Interviewer: What surface does the binder cover on our target, an iron-sulfur cluster biosynthesis family protein from Paenibacillus?

Designer: It covers a short helix with exposed hydrophobic side chains, a nearby loop and parts of the strands. The structures and binding effects discussed here are all computed predictions, not measurements.

Interviewer: The target sequence is: MTLTSSASEQLAKRLGGHPGTLRLVYDSEGCGCAVDGVAALWITGAPENGDVSVADGPPAGIWIDPRQLIFFEDNVKLDYREHARSFRLYSDNQIYSGSLSVIDRRPAPIV

The starting design, a 65-residue minibinder, is: HIDDEELRIRLIRIARIIERIIRKIIYLLRNPGGAGNKDELAWYIRMLYKFLSKYNILIYKLRQQ

Backbone model:
């Protein structure tokens, strides 16, 4: 998995100067229009046990549950399109998301 | 309502996922490992059933339109 410099810069902004890691996830429980599933990025405090690395960053490593590797090709790219204010997850063969969700799942800081 | 082109695109995406699941199942069957291999195989078999069901739903919708 590769990140453009614009994607890396925007992810750094989403981290907000706080420690975190990224997790690529595939939600296969969708119904209706999203029956094939939906990819997303989660910001977490640390990788889950058994996760494998798919990118080193910057700004942080990107990890995946190895069971979910079946949902992605080997060479997936992440870009951030400034004009659209959205992340794009794609390969040479398909677009996984034209507006990839980045969801911060870190616990809120106390105070 | 989903148009026929979008249904075909989604069917292709599901078919590609099914292919990767089957390849993983074949690999696990050809390379029996330790205790964790049975749990891993069971998970991919459940995923196969799930994605075959998704495929059938979309095929039915395409045939009705």
């Amino acid at each position: 998995m590769t990140l453009t410099s614009s994607a890396s810069e925007q992810l750094a902004k989403r981290l907000g100067g706080h420690p975190g890691t990224l997790r690529l996830v595939y939600d296969s429980e969708g119904c209706g229009c999203a029956v094939d599933g939906v990819a997303a990025l989660w910001i977490t405090g640390a990788p889950e046990n058994g996760d494998v690395s798919v990118a080193d960053g910057p700004p942080a490593g990107i990890w995946i549950d190895p069971r979910q590797l079946i949902f992605f090709e080997d060479n997936v790219k992440l870009d951030y399109r400034e004009h659209a204010r959205s992340f794009r997850l794609y390969s040479d063969n398909q677009i996984y998301s034209g507006s990839l969700s980045v969801i911060d799942r870190r616990p809120a800081p106390i105070v | 309502h989903i148009d026929d082109e979008e249904l075909r695109i989604r069917l292709i995406r599901i078919a590609r996922i099914i292919e990767r699941i089957i390849r993983k199942i074949i690999y696990l069957l050809r390379n029996p490992g330790g205790a964790g291999n049975k749990d891993e195989l069971a998970w991919y078999i459940r995923m196969l059933y799930k994605f075959l069901s998704k495929y059938n739903i979309l095929i039915y919708k395409l045939r009705q339109q």

Each mutation goes into the running best, initially this design. True or false: R16V strengthens binding.

Designer: False; predicted binding gets weaker. R16, on the binder's first helix, hydrogen-bonds to target Q94. Valine is short, has no polar group and finds no lasting contact, so the lost bond is the likely cost.

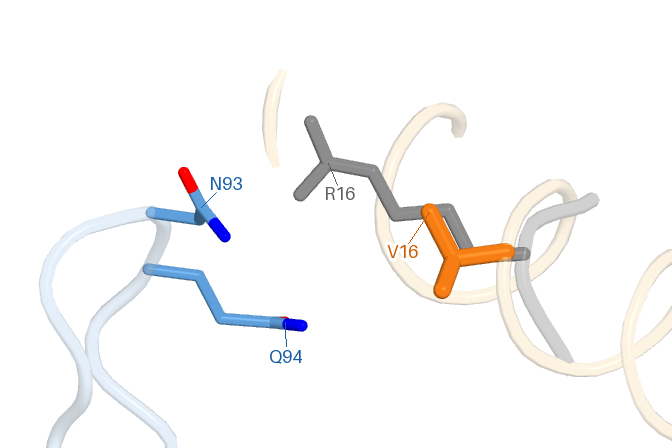
R16V near target N93 and Q94, with the old side chain in gray, the new one in orange and target residues in blue. Dashes in these pictures mark polar contacts in a single prediction; the text goes by what most predictions agree on, which may be fewer bonds.

Interviewer: Should I expect I17V to boost binding?

Designer: No, expect a steep decline. Binder I17, also on the first helix, rests against the target's aromatic Y26 and F71. Valine is only a methylene smaller, yet the variant cannot be placed reliably on the target. I infer that this spot needs isoleucine's full reach.

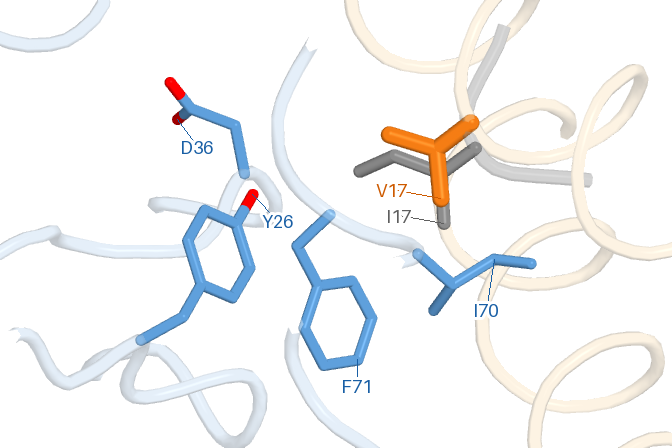
I17V with target Y26, D36, I70 and F71.

Interviewer: Give me a call on R20I: keep, cut, or indifferent?

Designer: Cut; predicted binding worsens sharply. R20, a turn further along, lies against target I70 and hydrogen-bonds to its backbone. Isoleucine offers hydrophobic surface but cannot make that bond, which may be why no dependable binding mode emerges.

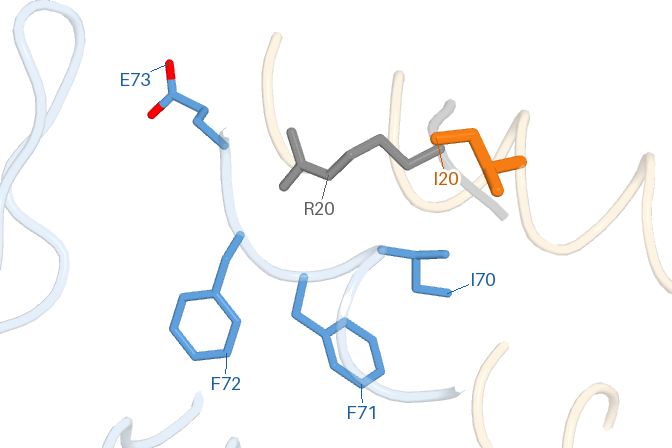
R20I with target I70, F71, F72 and E73.

Interviewer: Does the variant with R13I, K24R and W43Y gain or lose affinity?

Designer: It loses a great deal of predicted affinity, and its placement is uncertain. In the running best, R13 forms a salt bridge with target D36 and a hydrogen bond to the I95 backbone, neither possible for isoleucine. Binder K24 has no regular partner, while W43, on the second helix, covers target R67 and I70. Losing R13 is a plausible cause, but these mutations aren't separated.

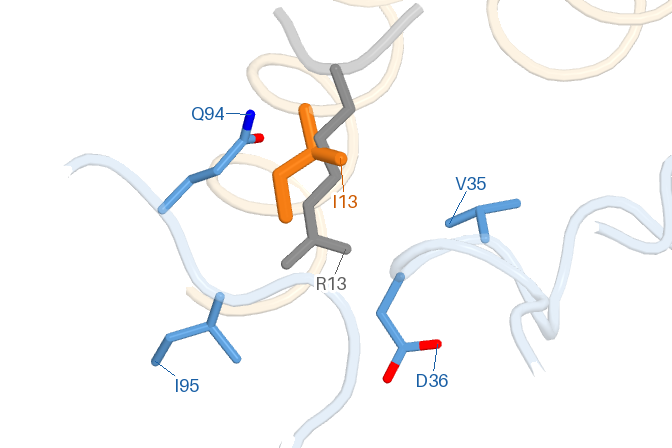
R13I with target V35, D36, Q94 and I95.

Interviewer: Characterise the effect of I2T, R10I and R13F together.

Designer: Strongly unfavourable: modelled binding suffers, and no convincing complex forms. Binder I2, in a loop, touches target C33. R10, on the first helix, hydrogen-bonds to the C33 backbone and joins R13 in pairing with target D36. Making both arginines hydrophobic would leave that acid without its positive partners, which probably contributes.

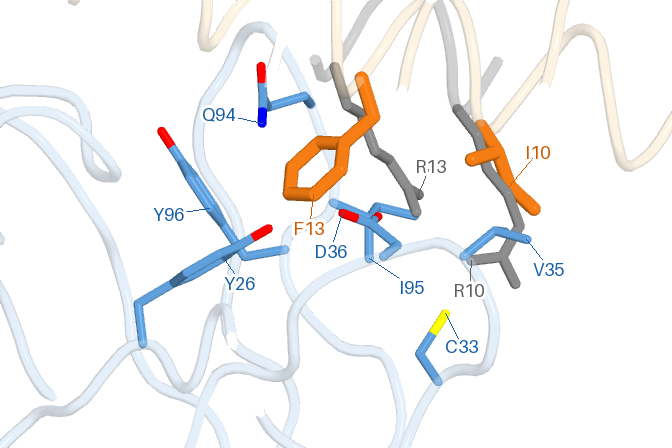
R13F and R10I with target residues including C33, D36, Q94 and I95.

Interviewer: Would swapping the running best for a variant with D39W, W43D and K54S improve our hit?

Designer: No, the prediction is a setback. All three sit on the second helix. Position 39 makes no lasting contact either way, and D43 gives up tryptophan's contact with target R67 and I70. S54 still touches target V35 and bonds to its backbone, but loses lysine's bond to the S28 backbone. Binder K50 also loses its salt bridge to target E29. New contacts with target G37 and F71 apparently don't compensate.

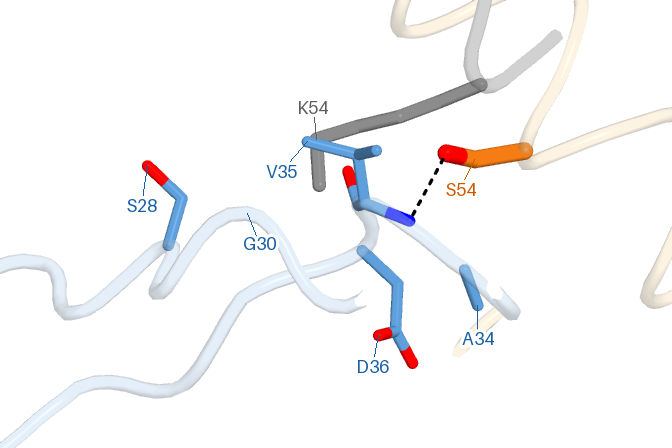
K54S with target S28, G30, A34, V35 and D36.

Interviewer: True or false: combining I2V, I17V and L58M strengthens binding.

Designer: False; predicted binding is far weaker, with no trustworthy placement. The original residues touch the target at C33, at Y26 and F71, and at V35, respectively. I17V alone already gives a large loss, so it could account for this, and we learn little about the other two.

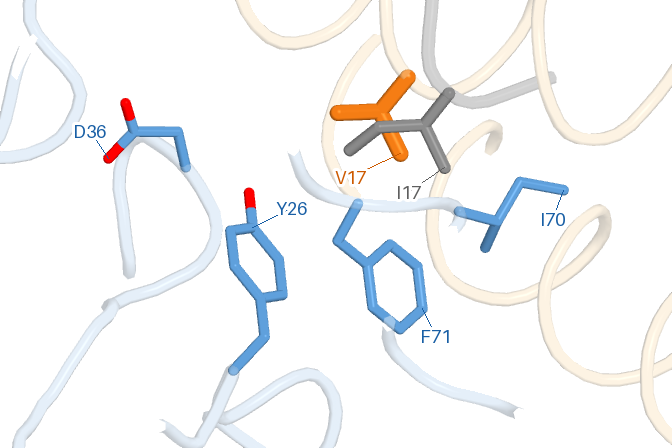
I17V with target Y26, D36, I70 and F71.

Interviewer: Should I expect a boost from I21V, W43Q and K50R?

Designer: No, expect a large decline. Binder I21, on the first helix, and W43 both lean on target I70, while K50 pairs with target E29. Arginine keeps the charge, but glutamine removes a broad aromatic face and valine trims some bulk. The variant's position is too uncertain to show which matters.

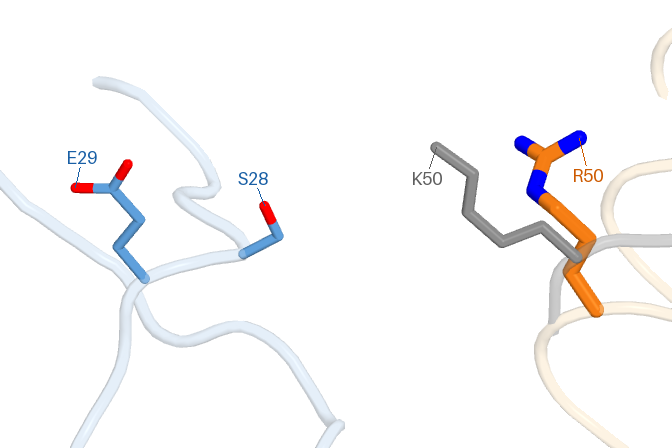
K50R with target S28 and E29.

Interviewer: What's your call on R10K, D39Q and L58F?

Designer: Indifferent; predicted binding is about flat, so the running best stays. K10 keeps the salt bridge to target D36 but drops arginine's contacts with C33. Q39 only grazes target R67, and F58 rests on target V35 as leucine does. Retaining the charge at position 10 may be enough here, though gains and losses could also cancel.

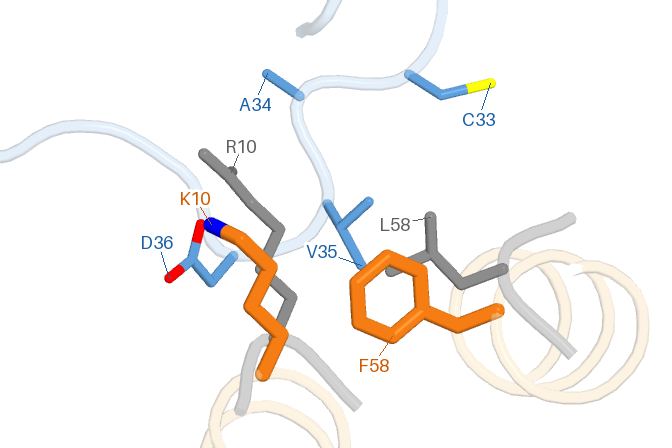
R10K and L58F with target C33, A34, V35 and D36.

Interviewer: Does affinity rise or fall with I2V, E40N and W43R?

Designer: Predicted affinity falls heavily, and the binder finds no clear seat. I2 normally touches target C33, E40 on the second helix brushes R67, and W43 covers R67 and I70. Removing an acid and adding an arginine beside the target's positive R67 could create repulsion, though that is only an inference.

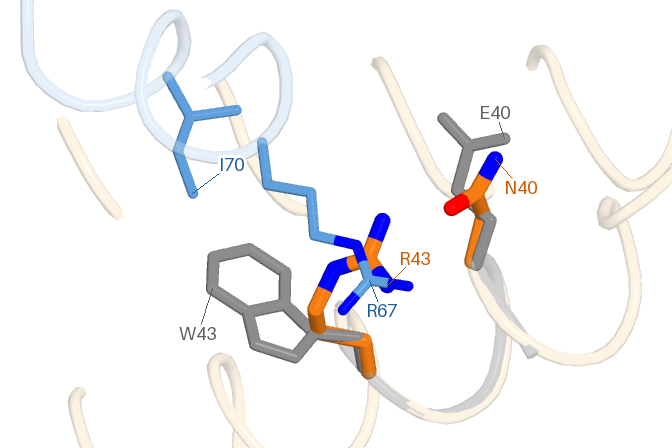
W43R and E40N with target R67 and I70, the variant laid onto the earlier design's pose.

Interviewer: How would you characterise I21T?

Designer: Favourable: predicted binding improves, and this becomes the running best. Binder I21 sits against target I70, whereas the smaller, more polar threonine hardly reaches it. Elsewhere, binder R13 gains a hydrogen bond to target Q94. A small adjustment in fit may be responsible, but the local contacts don't explain the gain.

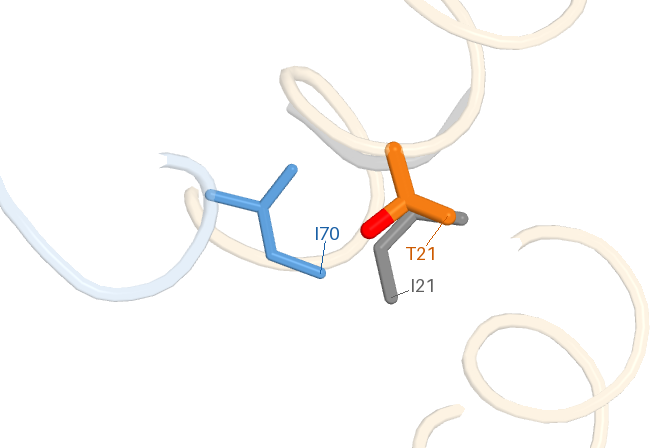
I21T with target I70.

Interviewer: Would adding R20E, K54P and L58F improve our hit?

Designer: No, it's a major predicted setback, with no settled binding mode. R20 now touches target F72 as well as I70, and glutamate cannot donate its hydrogen bond to the I70 backbone. Proline removes K54's bonds to the target's S28 and V35 backbone and may disrupt the second helix. Either could be damaging. L58 only skims target V35, and L58F appears in the earlier neutral design.

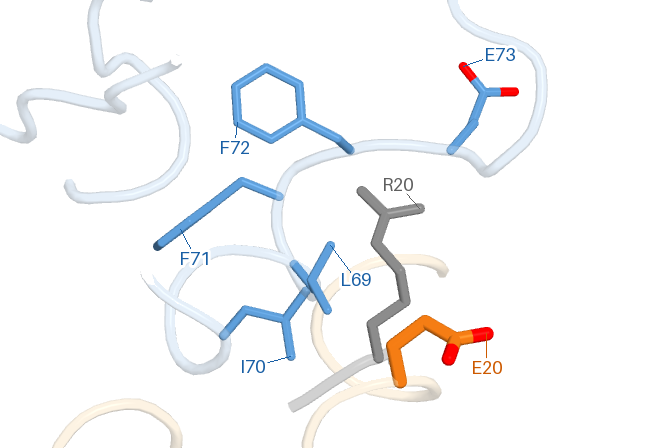
R20E with target L69, I70, F71, F72 and E73.

Interviewer: True or false: W43Y, M47I and S53G together strengthen binding.

Designer: True, predicted binding improves, and all three carry forward. Y43 keeps an aromatic ring against target R67 but lets go of I70. On the same helix, I47 touches both target I70 and F71, where methionine touches only I70. Position 53 stays out of contact, and binder K54 gains a bond to the target's G30 backbone. Fuller hydrophobic coverage is a reasonable explanation, though no mutation is isolated. Tyrosine at 43 is evidently tolerable here, despite appearing in an earlier large loss.

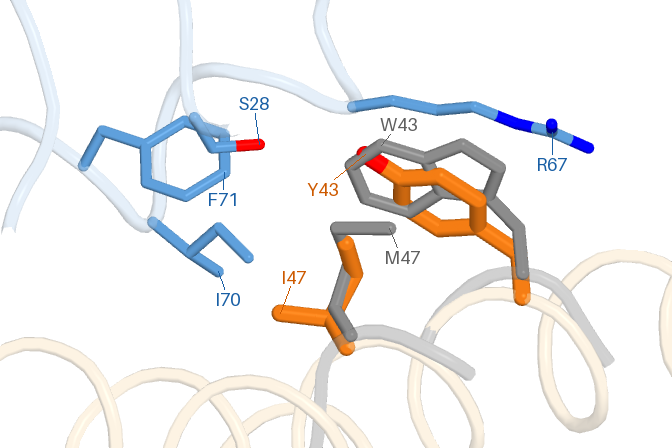
M47I and W43Y with target S28, R67, I70 and F71.

Interviewer: Should I expect R10N, E40Y and I47M to boost binding?

Designer: No, expect a decline. N10 touches target V35 but loses the D36 salt bridge and the C33 contacts. Y40 lies against target P66 and R67, giving up the salt bridge that E40 now makes with R67. M47 loses target F71, and binder R13 loses its bonds to Q94 and I95. The added packing seems a poor trade for those losses.

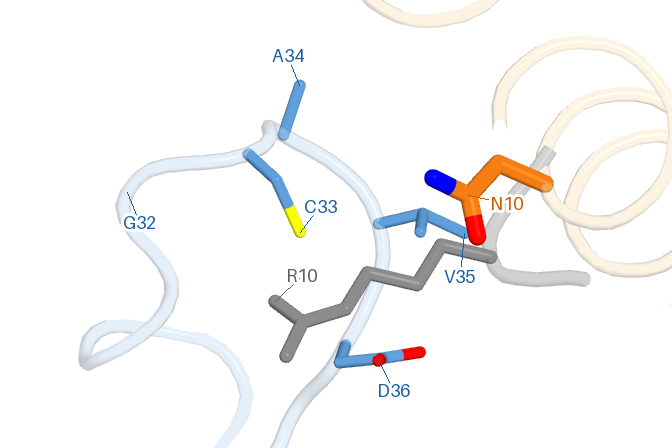
R10N with target G32, C33, A34, V35 and D36.

Interviewer: Keep, cut, or indifferent on Y43Q?

Designer: Cut; predicted binding is much worse. Glutamine still touches target R67 and even adds a hydrogen bond to it. However, binder E40 loses its salt bridge to R67, and R13 its bond to target Q94. I infer that a flat aromatic ring supports this arginine better, perhaps holding it where the acid can reach.

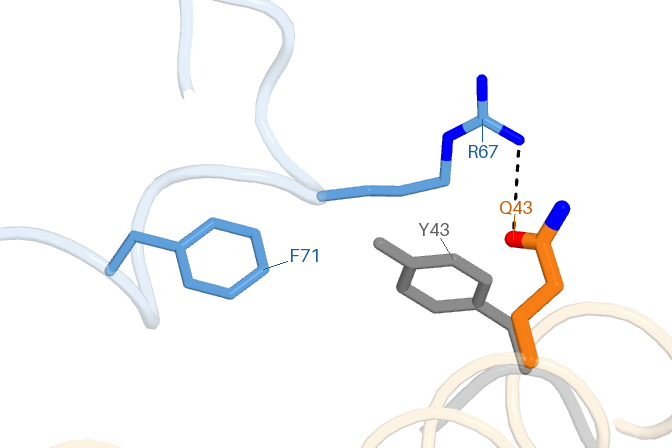
Y43Q with target R67 and F71.

Interviewer: Does the variant with E40D, K50E and K54A gain or lose affinity?

Designer: It gains predicted affinity and becomes the running best. The shorter D40 keeps the salt bridge to target R67. E50 trades lysine's links to target S28 and E29 for a hydrogen bond to the A34 backbone. A54 still touches target V35 but gives up lysine's bonds to the target backbone.

The binder also shifts. Its D39 backbone and Y44 engage target R67, and F51 reaches A34. Meanwhile R10 loses its bond to target C33, and R13 its salt bridge to D36 and bond to Q94. The new seating may suit the second helix better, but the credit belongs to the set.

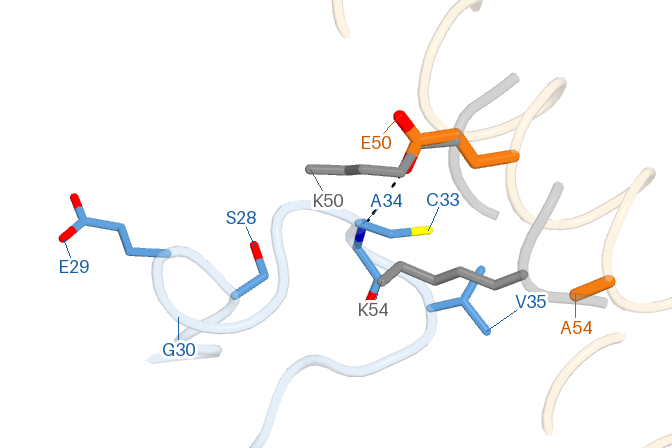
K50E and K54A with target S28, E29, G30, C33, A34 and V35.

Interviewer: Characterise the effect of I17A, R20N and A54G.

Designer: Very unfavourable: predicted binding suffers badly, leaving no credible placement. Each mutation shortens a contacting side chain: I17 against target F71, R20 against I70 and its backbone, and A54 against V35. The result fits the earlier sensitivity at 17 and 20, and glycine may also loosen the helix.

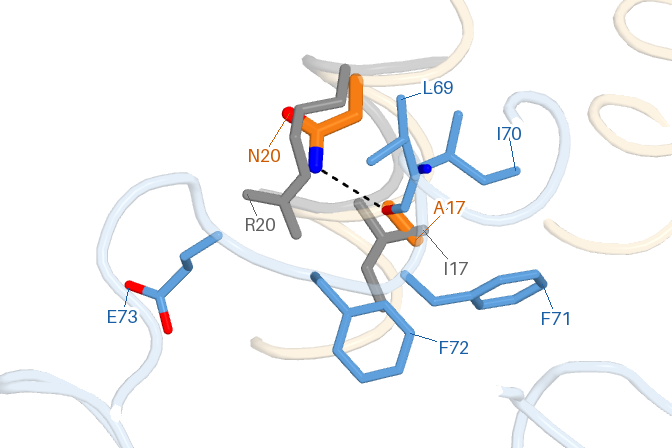
R20N and I17A with target L69, I70, F71, F72 and E73.

Interviewer: Which design is best overall?

Designer: The one carrying I21T, E40D, W43Y, M47I, K50E, S53G and K54A. It is predicted to bind far better than the start, with a confidently modelled interface.

Its sequence is: HIDDEELRIRLIRIARIIERTIRKIIYLLRNPGGAGNKDDLAYYIRILYEFLGAYNILIYKLRQQ

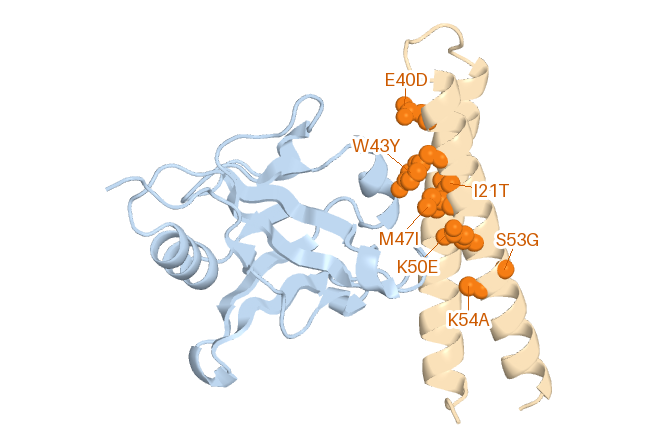
The whole final complex, with the target in pale blue, the binder in pale orange and side chains that differ from the start as orange spheres.

Interviewer: What does this target want from a binder?

Designer: The predictions favor hydrophobic cover over target I70 and F71, supplied by binder I17, Y44, I47 and F51, with R20 reaching the I70 backbone. Around target R67, they favor an aromatic ring at binder position 43 and an acid at 40. At the target's A34 and V35 loop, the best design uses F51, a hydrogen bond from E50 and a small A54, though those positions are never changed singly. Binder R13 rests against target Q94, and threonine is preferred to isoleucine at 21.

The predictions argue against shortening I17, replacing R20, making R16 a valine or putting a non-aromatic polar residue at 43. Designs that make R13 hydrophobic or strip the charge from R10 also fare poorly, although always alongside other mutations.